# Reading a nanobody interface, swap by swap

The starting design is a nanobody set against a VOC family protein from Bdellovibrio.

Target: MDFIGHISFSVSDFQKSLAFYDAVLGELGHQRMYTAASGAGWGRSVGREFFEIKKRVEKASAPSEGFHLAFHANKKEEVHRFYEQALKHGGRDNGAPGPRPDYGTDYYAAFVIDPDGYELEVKLFV

Starting design: QVQLVETGGGLVQAGGSLRLSCAASGSISSVDGFGWFRQAPGKEREFVATIFVSDDDPYYADSVKGRFTISRDNGKNMVYLQMHSLKPEDTAIYYCAATRPRGRGSRSSKYYWGQGTQVTVSS

Predicted starting complex, target first:
Amino acid sequence: MDFIGHISFSVSDFQKSLAFYDAVLGELGHQRMYTAASGAGWGRSVGREFFEIKKRVEKASAPSEGFHLAFHANKKEEVHRFYEQALKHGGRDNGAPGPRPDYGTDYYAAFVIDPDGYELEVKLFV
Amino acid sequence: QVQLVETGGGLVQAGGSLRLSCAASGSISSVDGFGWFRQAPGKEREFVATIFVSDDDPYYADSVKGRFTISRDNGKNMVYLQMHSLKPEDTAIYYCAATRPRGRGSRSSKYYWGQGTQVTVSS
Repeated sequence: MDFIGHISFSVSDFQKSLAFYDAVLGELGHQRMYTAASGAGWGRSVGREFFEIKKRVEKASAPSEGFHLAFHANKKEEVHRFYEQALKHGGRDNGAPGPRPDYGTDYYAAFVIDPDGYELEVKLFV
Repeated sequence: QVQLVETGGGLVQAGGSLRLSCAASGSISSVDGFGWFRQAPGKEREFVATIFVSDDDPYYADSVKGRFTISRDNGKNMVYLQMHSLKPEDTAIYYCAATRPRGRGSRSSKYYWGQGTQVTVSS
């Protein structure tokens, strides 16, 4: 049983964020499970979405500095593909794929910023 | 803290080669790795290559794979970017970067930056 049920982000450009999260979460084996007029969700099965976006009428505002969401990967190649897809779909670099010894000798991660300024990580224990 | 000084930029014809050097000094033992970024006029700074001290396994942007090689000389605290088969699209200011260890919690800035060196590829 997962400890956190789901997380939801407000987004400014719904179509751009749909494409972004399809690409990056797809590399981690997660699919878009529903799409509504003002929201969408990704996960393993319908009704078990762990990540959602919601369209705003006004421009979305990312949380204050310090907010961070990390996704799990199963192998280094997923970390690499997540990072490349993020850069191709309107994201920005926030830390290239590689080990992070300060977190642990087995910690391998990449960091990106999504189109609205949300800080994301993808990580794996190698 | 960490100082990074780039050298080796210049003017080169398309198809040519250049080798950029980055001298690192200061608290170098505390960084996780090194990298190169570039910024063309009117564009955002973009990732080029990185090499981390703990696994010594370089990672490259798709646009430079097979043409550029990042390497380190630990004895001289030097980082290099060997560039081959240069294209006009490679024209940019190239910045050496050192990866700061990330603490718990998130911060936007996580690199030490050099001042940059100009690379111009003429057609």

Numbering runs sequentially along each chain, without an antibody scheme. The binder's CDR2 lies along the target's Pro97–Arg100 loop and the helix bearing His80, Tyr83 and Glu84. Its framework meets target Tyr83, Asp93 and Ala96, while CDR3 reaches Glu65, Asp93, Asn94 and Tyr103, among others.

Every structure and verdict on binding here is computed, not measured. Each variant is compared with the reference, the best design so far.

## 1. D56G and K110E

Problem: Would these swaps be expected to raise or lower binding?

Solution: Lower it greatly, most likely. Binder Asp56 has no steady contact, while Lys110 rests against target Asn94. The variant cannot be placed reliably. A new acid near target Asp93 may be unwelcome, but neither swap is tested alone.

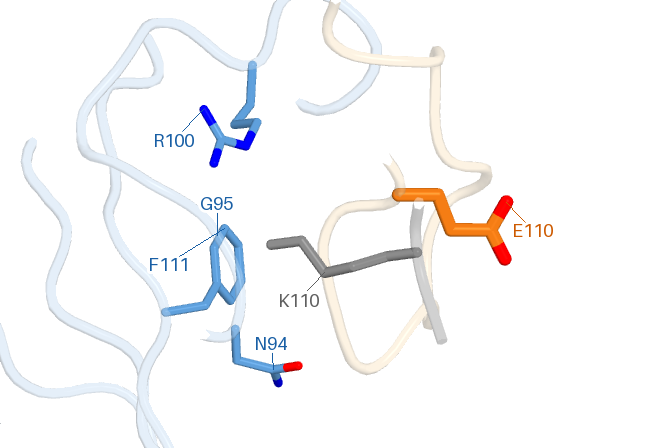
K110E near target Asn94, Gly95, Arg100 and Phe111, with the old side chain gray, the new orange and the target blue. Throughout, dashed lines are the polar contacts of just the one model drawn; the text follows the consensus of the predictions, so the two can differ.

## 2. Y111R

Problem: Is the nanobody predicted to bind better with Y111R?

Solution: No, far worse. In CDR3, Tyr111 hydrogen-bonds to target Asp93. Arginine looks like a natural partner for an acid, yet no dependable pose emerges, suggesting that the ring's shape matters.

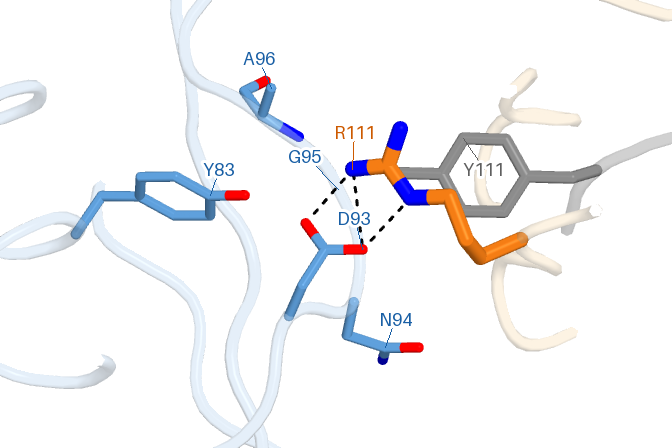
Y111R near target Tyr83, Asp93 and Ala96.

## 3. Y59R and S106N

Problem: Is this variant a predicted improvement or regression?

Solution: A large regression, with no clear placement. Binder Tyr59 lies against target His80, Tyr83, Glu84 and Pro97, whereas Ser106 has no steady partner. Losing the ring is the likelier cause, though unproven.

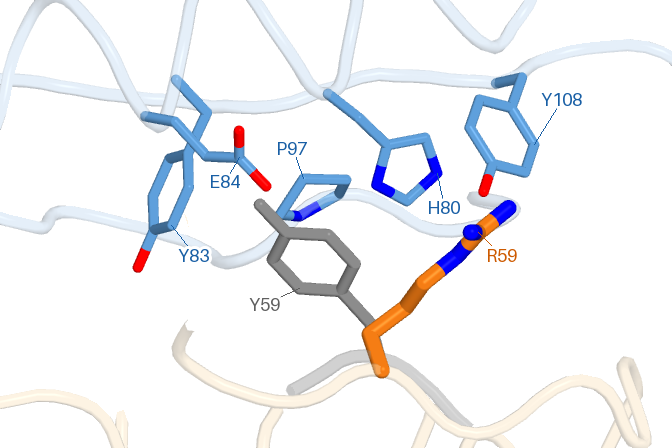
Y59R near target His80, Tyr83, Glu84 and Pro97.

## 4. Y59F

Problem: Would Y59F be a gain or a loss for modelled binding?

Solution: A gain, and this variant becomes the reference. Binder Phe59 keeps the same packing but gives up tyrosine's hydrogen bond to target Glu84. The site apparently values the ring more than the hydroxyl.

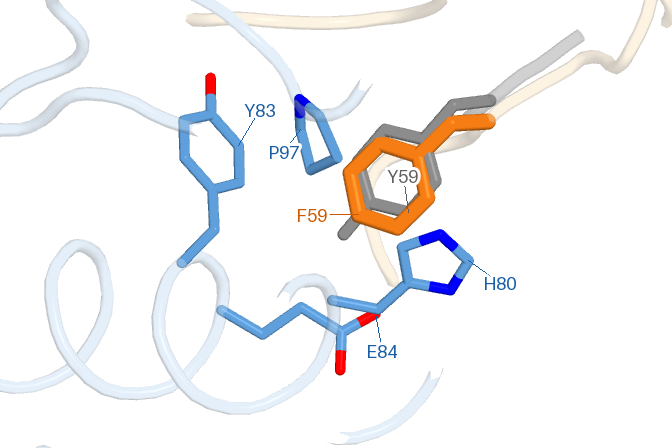
Y59F beside target His80, Tyr83, Glu84 and Pro97.

## 5. V53T, S54Y and T99E

Problem: Do these swaps render the binder less effective in prediction?

Solution: No, more effective, and all are carried forward. Binder Ser54 only grazes target Pro99 and Pro101, but Tyr54 settles against them, as aromatic rings often do with proline. Binder Glu99 forms a salt bridge with target Arg100, where threonine had no steady contact. Position 53 stays off the interface. The credit cannot be divided.

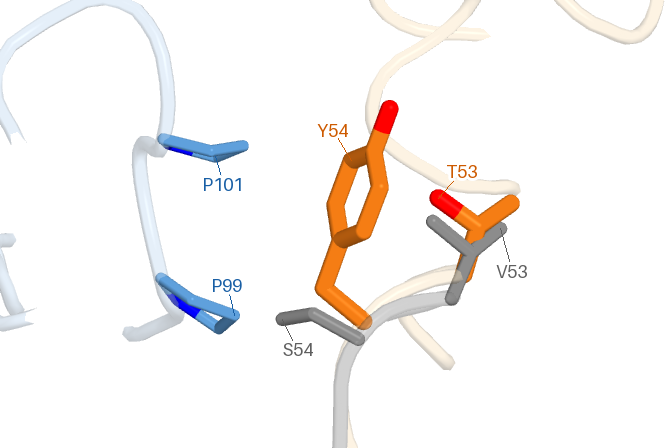
S54Y and V53T near target Pro99 and Pro101.

## 6. F52L

Problem: Should we expect F52L to raise or lower binding?

Solution: Lower it sharply. In CDR2, Phe52 covers the target loop from Pro97 to Arg100, and with leucine the pose becomes uncertain. Hydrophobicity alone seems insufficient without a broad, flat face.

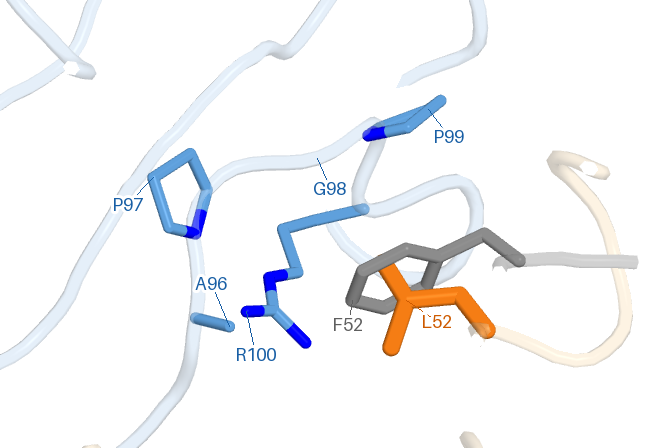
F52L beside target Ala96 through Arg100.

## 7. D32E, Y54K and P101L

Problem: Is binding predicted to be better with these swaps?

Solution: No, much worse, and the variant finds no trustworthy pose. Binder Asp32 and Pro101 only brush the target loop, while Tyr54 leans on its Pro99 and Pro101. Removing that ring may hurt, but the other swaps could contribute.

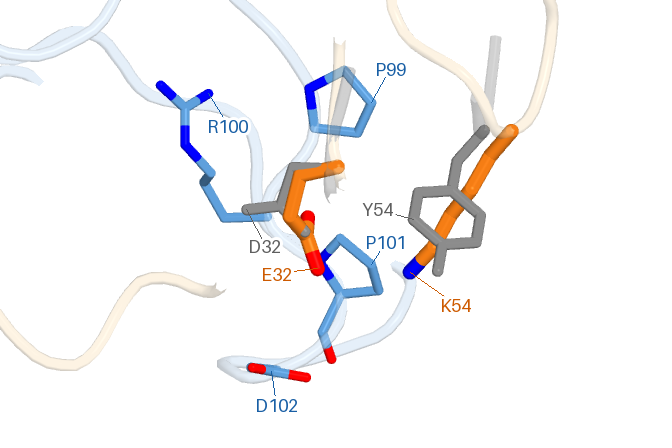
Y54K and D32E, laid onto the earlier design's pose, near target Pro99 through Asp102.

## 8. D32Y and S108G

Problem: For computed binding, is this an improvement or a regression?

Solution: An improvement, giving a new reference. In CDR1, Tyr32 lies along target Arg100, Pro101 and Asp102 and hydrogen-bonds to Asp102, replacing an acid that scarcely reached this loop. At binder position 108, serine's hydrogen bond to target Glu119 gives way to one from glycine's backbone to Tyr103.

Neighbours shift too. Binder Glu99 gains target Gly95 and the Ala96 backbone, and Ser109 pairs backbones with target Asn94. Binder Phe47, Phe52 and Arg102 lose target Ala96, Pro97 and Asn94, respectively. Either swap could drive the gain.

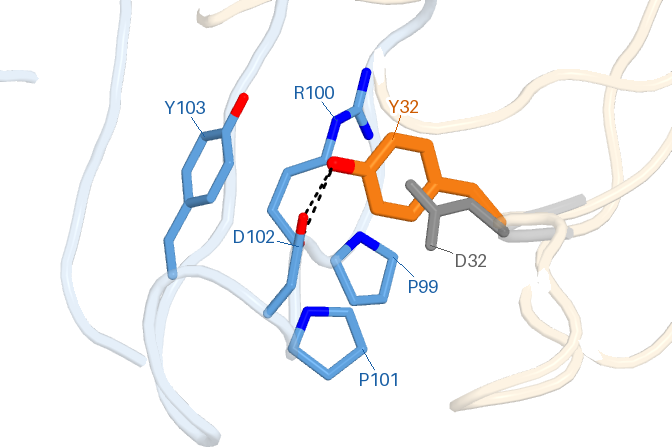
D32Y beside target Pro99 through Tyr103.

## 9. F52D and F59E

Problem: Would this pair be a predicted gain or loss?

Solution: A heavy loss, leaving no credible pose. The binder's rings against the target loop and helix both become acids. These offer little nonpolar surface, and Glu59 may also repel target Glu84.

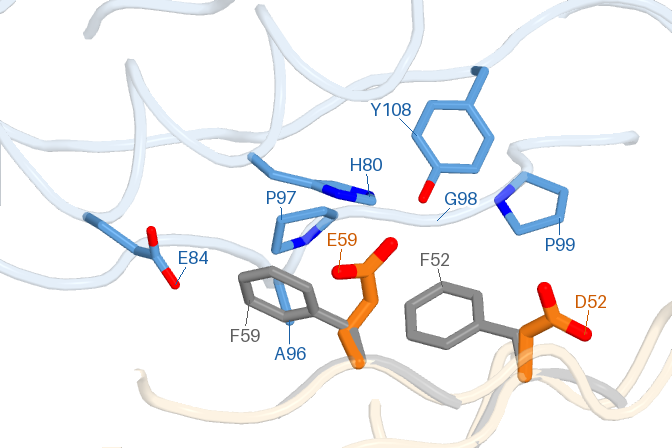
F52D and F59E, laid onto the earlier design's pose, near target His80, Glu84 and Ala96 through Pro99.

## 10. F59Y and E99D

Problem: Do these swaps make the modelled binder less effective?

Solution: Yes, far less, and its placement is unresolved. Binder Tyr59 allowed a pose earlier, so suspicion falls on Asp99, perhaps too short to reach both target Arg100 and the Ala96 backbone. The restored hydroxyl may add to the cost.

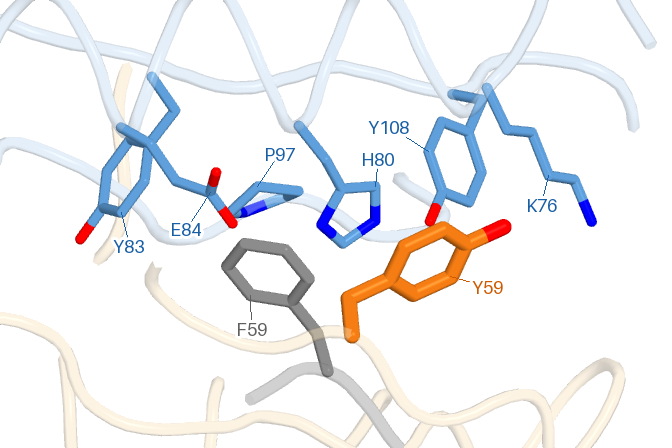
F59Y near target His80, Tyr83, Glu84 and Pro97.

## 11. F59L and E99Q

Problem: Would these swaps be expected to raise or lower binding?

Solution: Lower it greatly, in all likelihood; no firm pose appears. Binder Leu59 lacks the ring that meets the target helix, and Gln99 keeps glutamate's length without the charge that pairs with target Arg100. Either could be responsible.

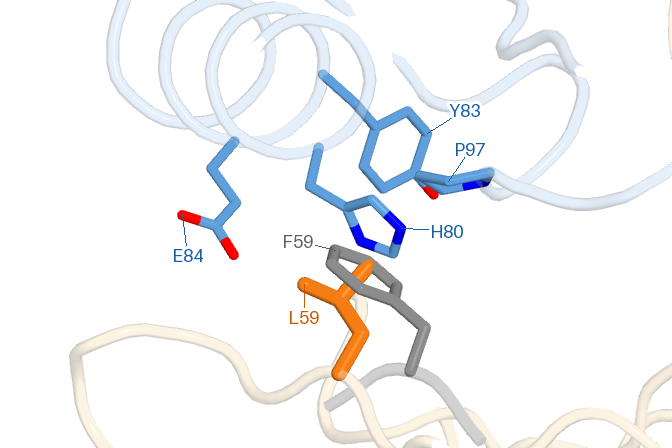
F59L beside target His80, Tyr83, Glu84 and Pro97.

## 12. P101L, R107F and Y111G

Problem: Does the nanobody bind better in prediction with these CDR3 swaps?

Solution: No, far worse, without a reliable placement. In the reference, binder Arg107 nestles against target His68, Tyr103 and Phe111, hydrogen-bonds to Tyr107 and pairs with Glu121. Phenylalanine cannot supply those polar links, and binder Gly111 has no side chain for target Asp93. Binder Pro101 has little contact to lose, though it may shape CDR3.

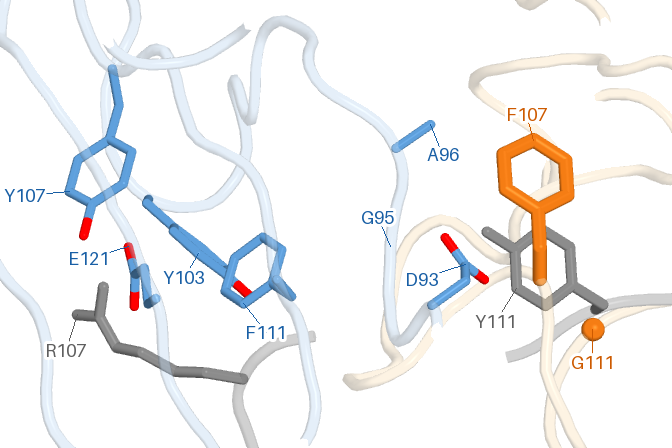
R107F and Y111G, laid onto the earlier design's pose, near target Asp93, Tyr103, Tyr107, Phe111 and Glu121.

## 13. Y111R

Problem: On the present reference, is Y111R a predicted improvement or regression?

Solution: A large regression. This time binder Arg111 does form a salt bridge with target Asp93, and Phe52 regains target Pro97. But tyrosine's packing goes, as do hydrogen bonds from binder Gly108 to target Tyr103 and binder Ser109 to target Arg100. The ring may help hold CDR3 in position.

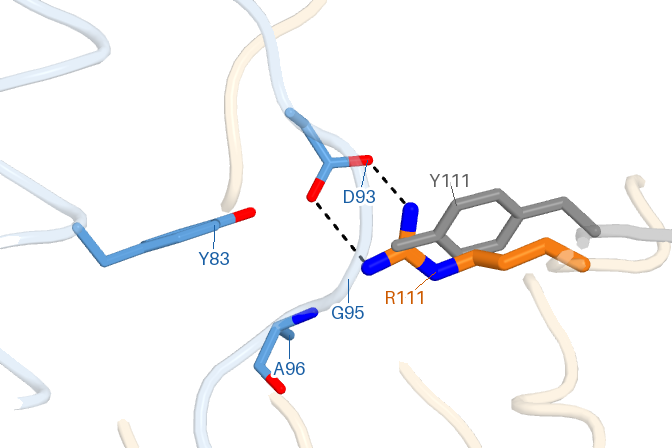
Y111R beside target Tyr83, Asp93, Gly95 and Ala96.

## 14. I28T and S106L

Problem: Would these swaps be a gain or a loss for computed binding?

Solution: A gain, and both join the reference. Binder Ser106 merely skims target Tyr103, while Leu106 rests against target Glu65, presumably along its nonpolar stem. Binder Arg102 gains a salt bridge to Glu65, and Phe52 recovers target Pro97. Position 28 makes no steady contact either way, though an indirect effect remains possible.

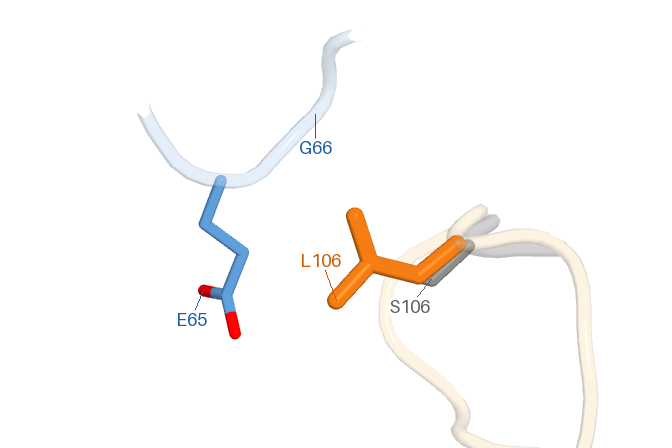
S106L beside target Glu65 and Gly66.

## 15. F52R and L106G

Problem: Is this pair predicted to render the binder less effective?

Solution: Yes, much less, and the pose is in doubt. Binder Arg52 replaces the ring spanning target Ala96 to Arg100 and might repel that arginine. Binder Gly106 removes the side chain touching target Glu65. Their costs cannot be separated.

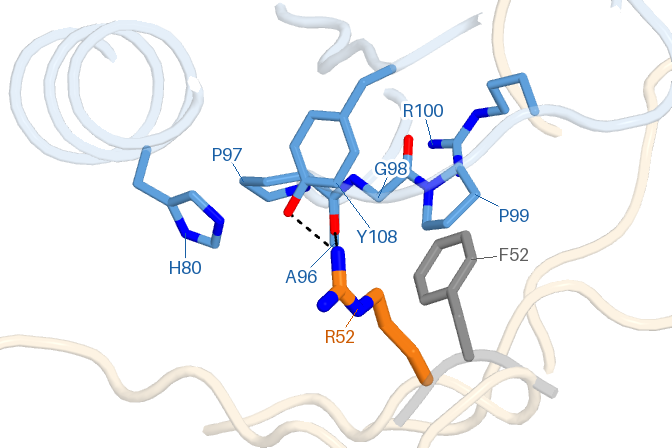
F52R near target Ala96 through Arg100.

## 16. F52Y, F59I and R107Q

Problem: Should these swaps raise or lower predicted binding?

Solution: Lower it substantially. Binder Tyr52 hydrogen-bonds to target Arg100 and the Ala96 backbone, but its packing shrinks to Pro99. Binder Ile59 keeps target Pro97 and loses the helix. Binder Gln107 retains its packing and hydrogen-bonds to target His68, yet loses Tyr107 and Glu121.

Elsewhere, binder Tyr54 gains a hydrogen bond to the target backbone, while Tyr32, Thr50 and Glu99 shed packing. The new hydrogen bonds apparently cannot repay the combined losses.

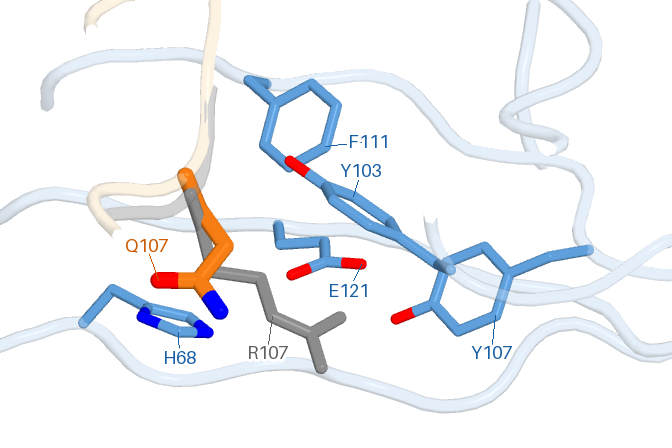
R107Q beside target His68, Tyr103, Tyr107, Phe111 and Glu121.

## What this target wants

The best design is variant 14, carrying I28T, D32Y, V53T, S54Y, Y59F, T99E, S106L and S108G. It is predicted to bind far better than the start, with a confidently modelled interface.

Final design: QVQLVETGGGLVQAGGSLRLSCAASGSTSSVYGFGWFRQAPGKEREFVATIFTYDDDPFYADSVKGRFTISRDNGKNMVYLQMHSLKPEDTAIYYCAAERPRGRGLRGSKYYWGQGTQVTVSS

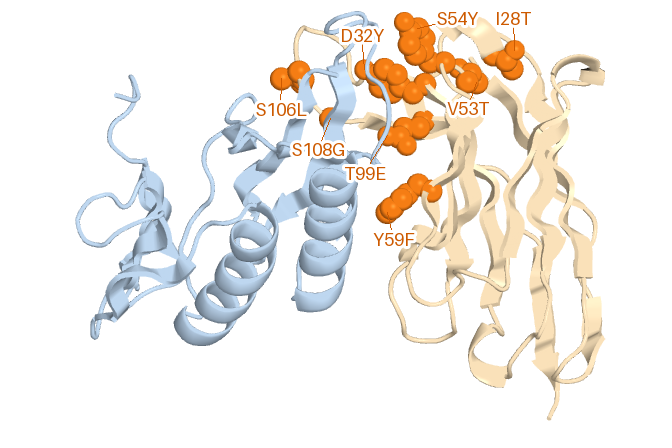
The final complex, with the target pale blue, the binder pale orange and side chains changed from the start as orange spheres.

The predictions favor aromatic rings on the binder: Phe52, Tyr54 and Tyr32 along the target's proline-rich loop, Phe59 against its helix, and Tyr111 at its Asp93. They also favor well-placed charges, with binder Glu99 at target Arg100, binder Arg107 at target Glu121, and binder Arg102 at target Glu65 and Glu119. Binder Leu106 and Gly108 complete the CDR3 fit, although they arrive alongside other swaps.

Single swaps support Phe52, Phe59 and Tyr111 most directly; the rest is inferred from combined swaps and contacts. The predictions argue against replacing these rings with aliphatic or charged side chains, shortening or neutralizing binder Glu99, and trading broad packing for an extra hydrogen bond or salt bridge.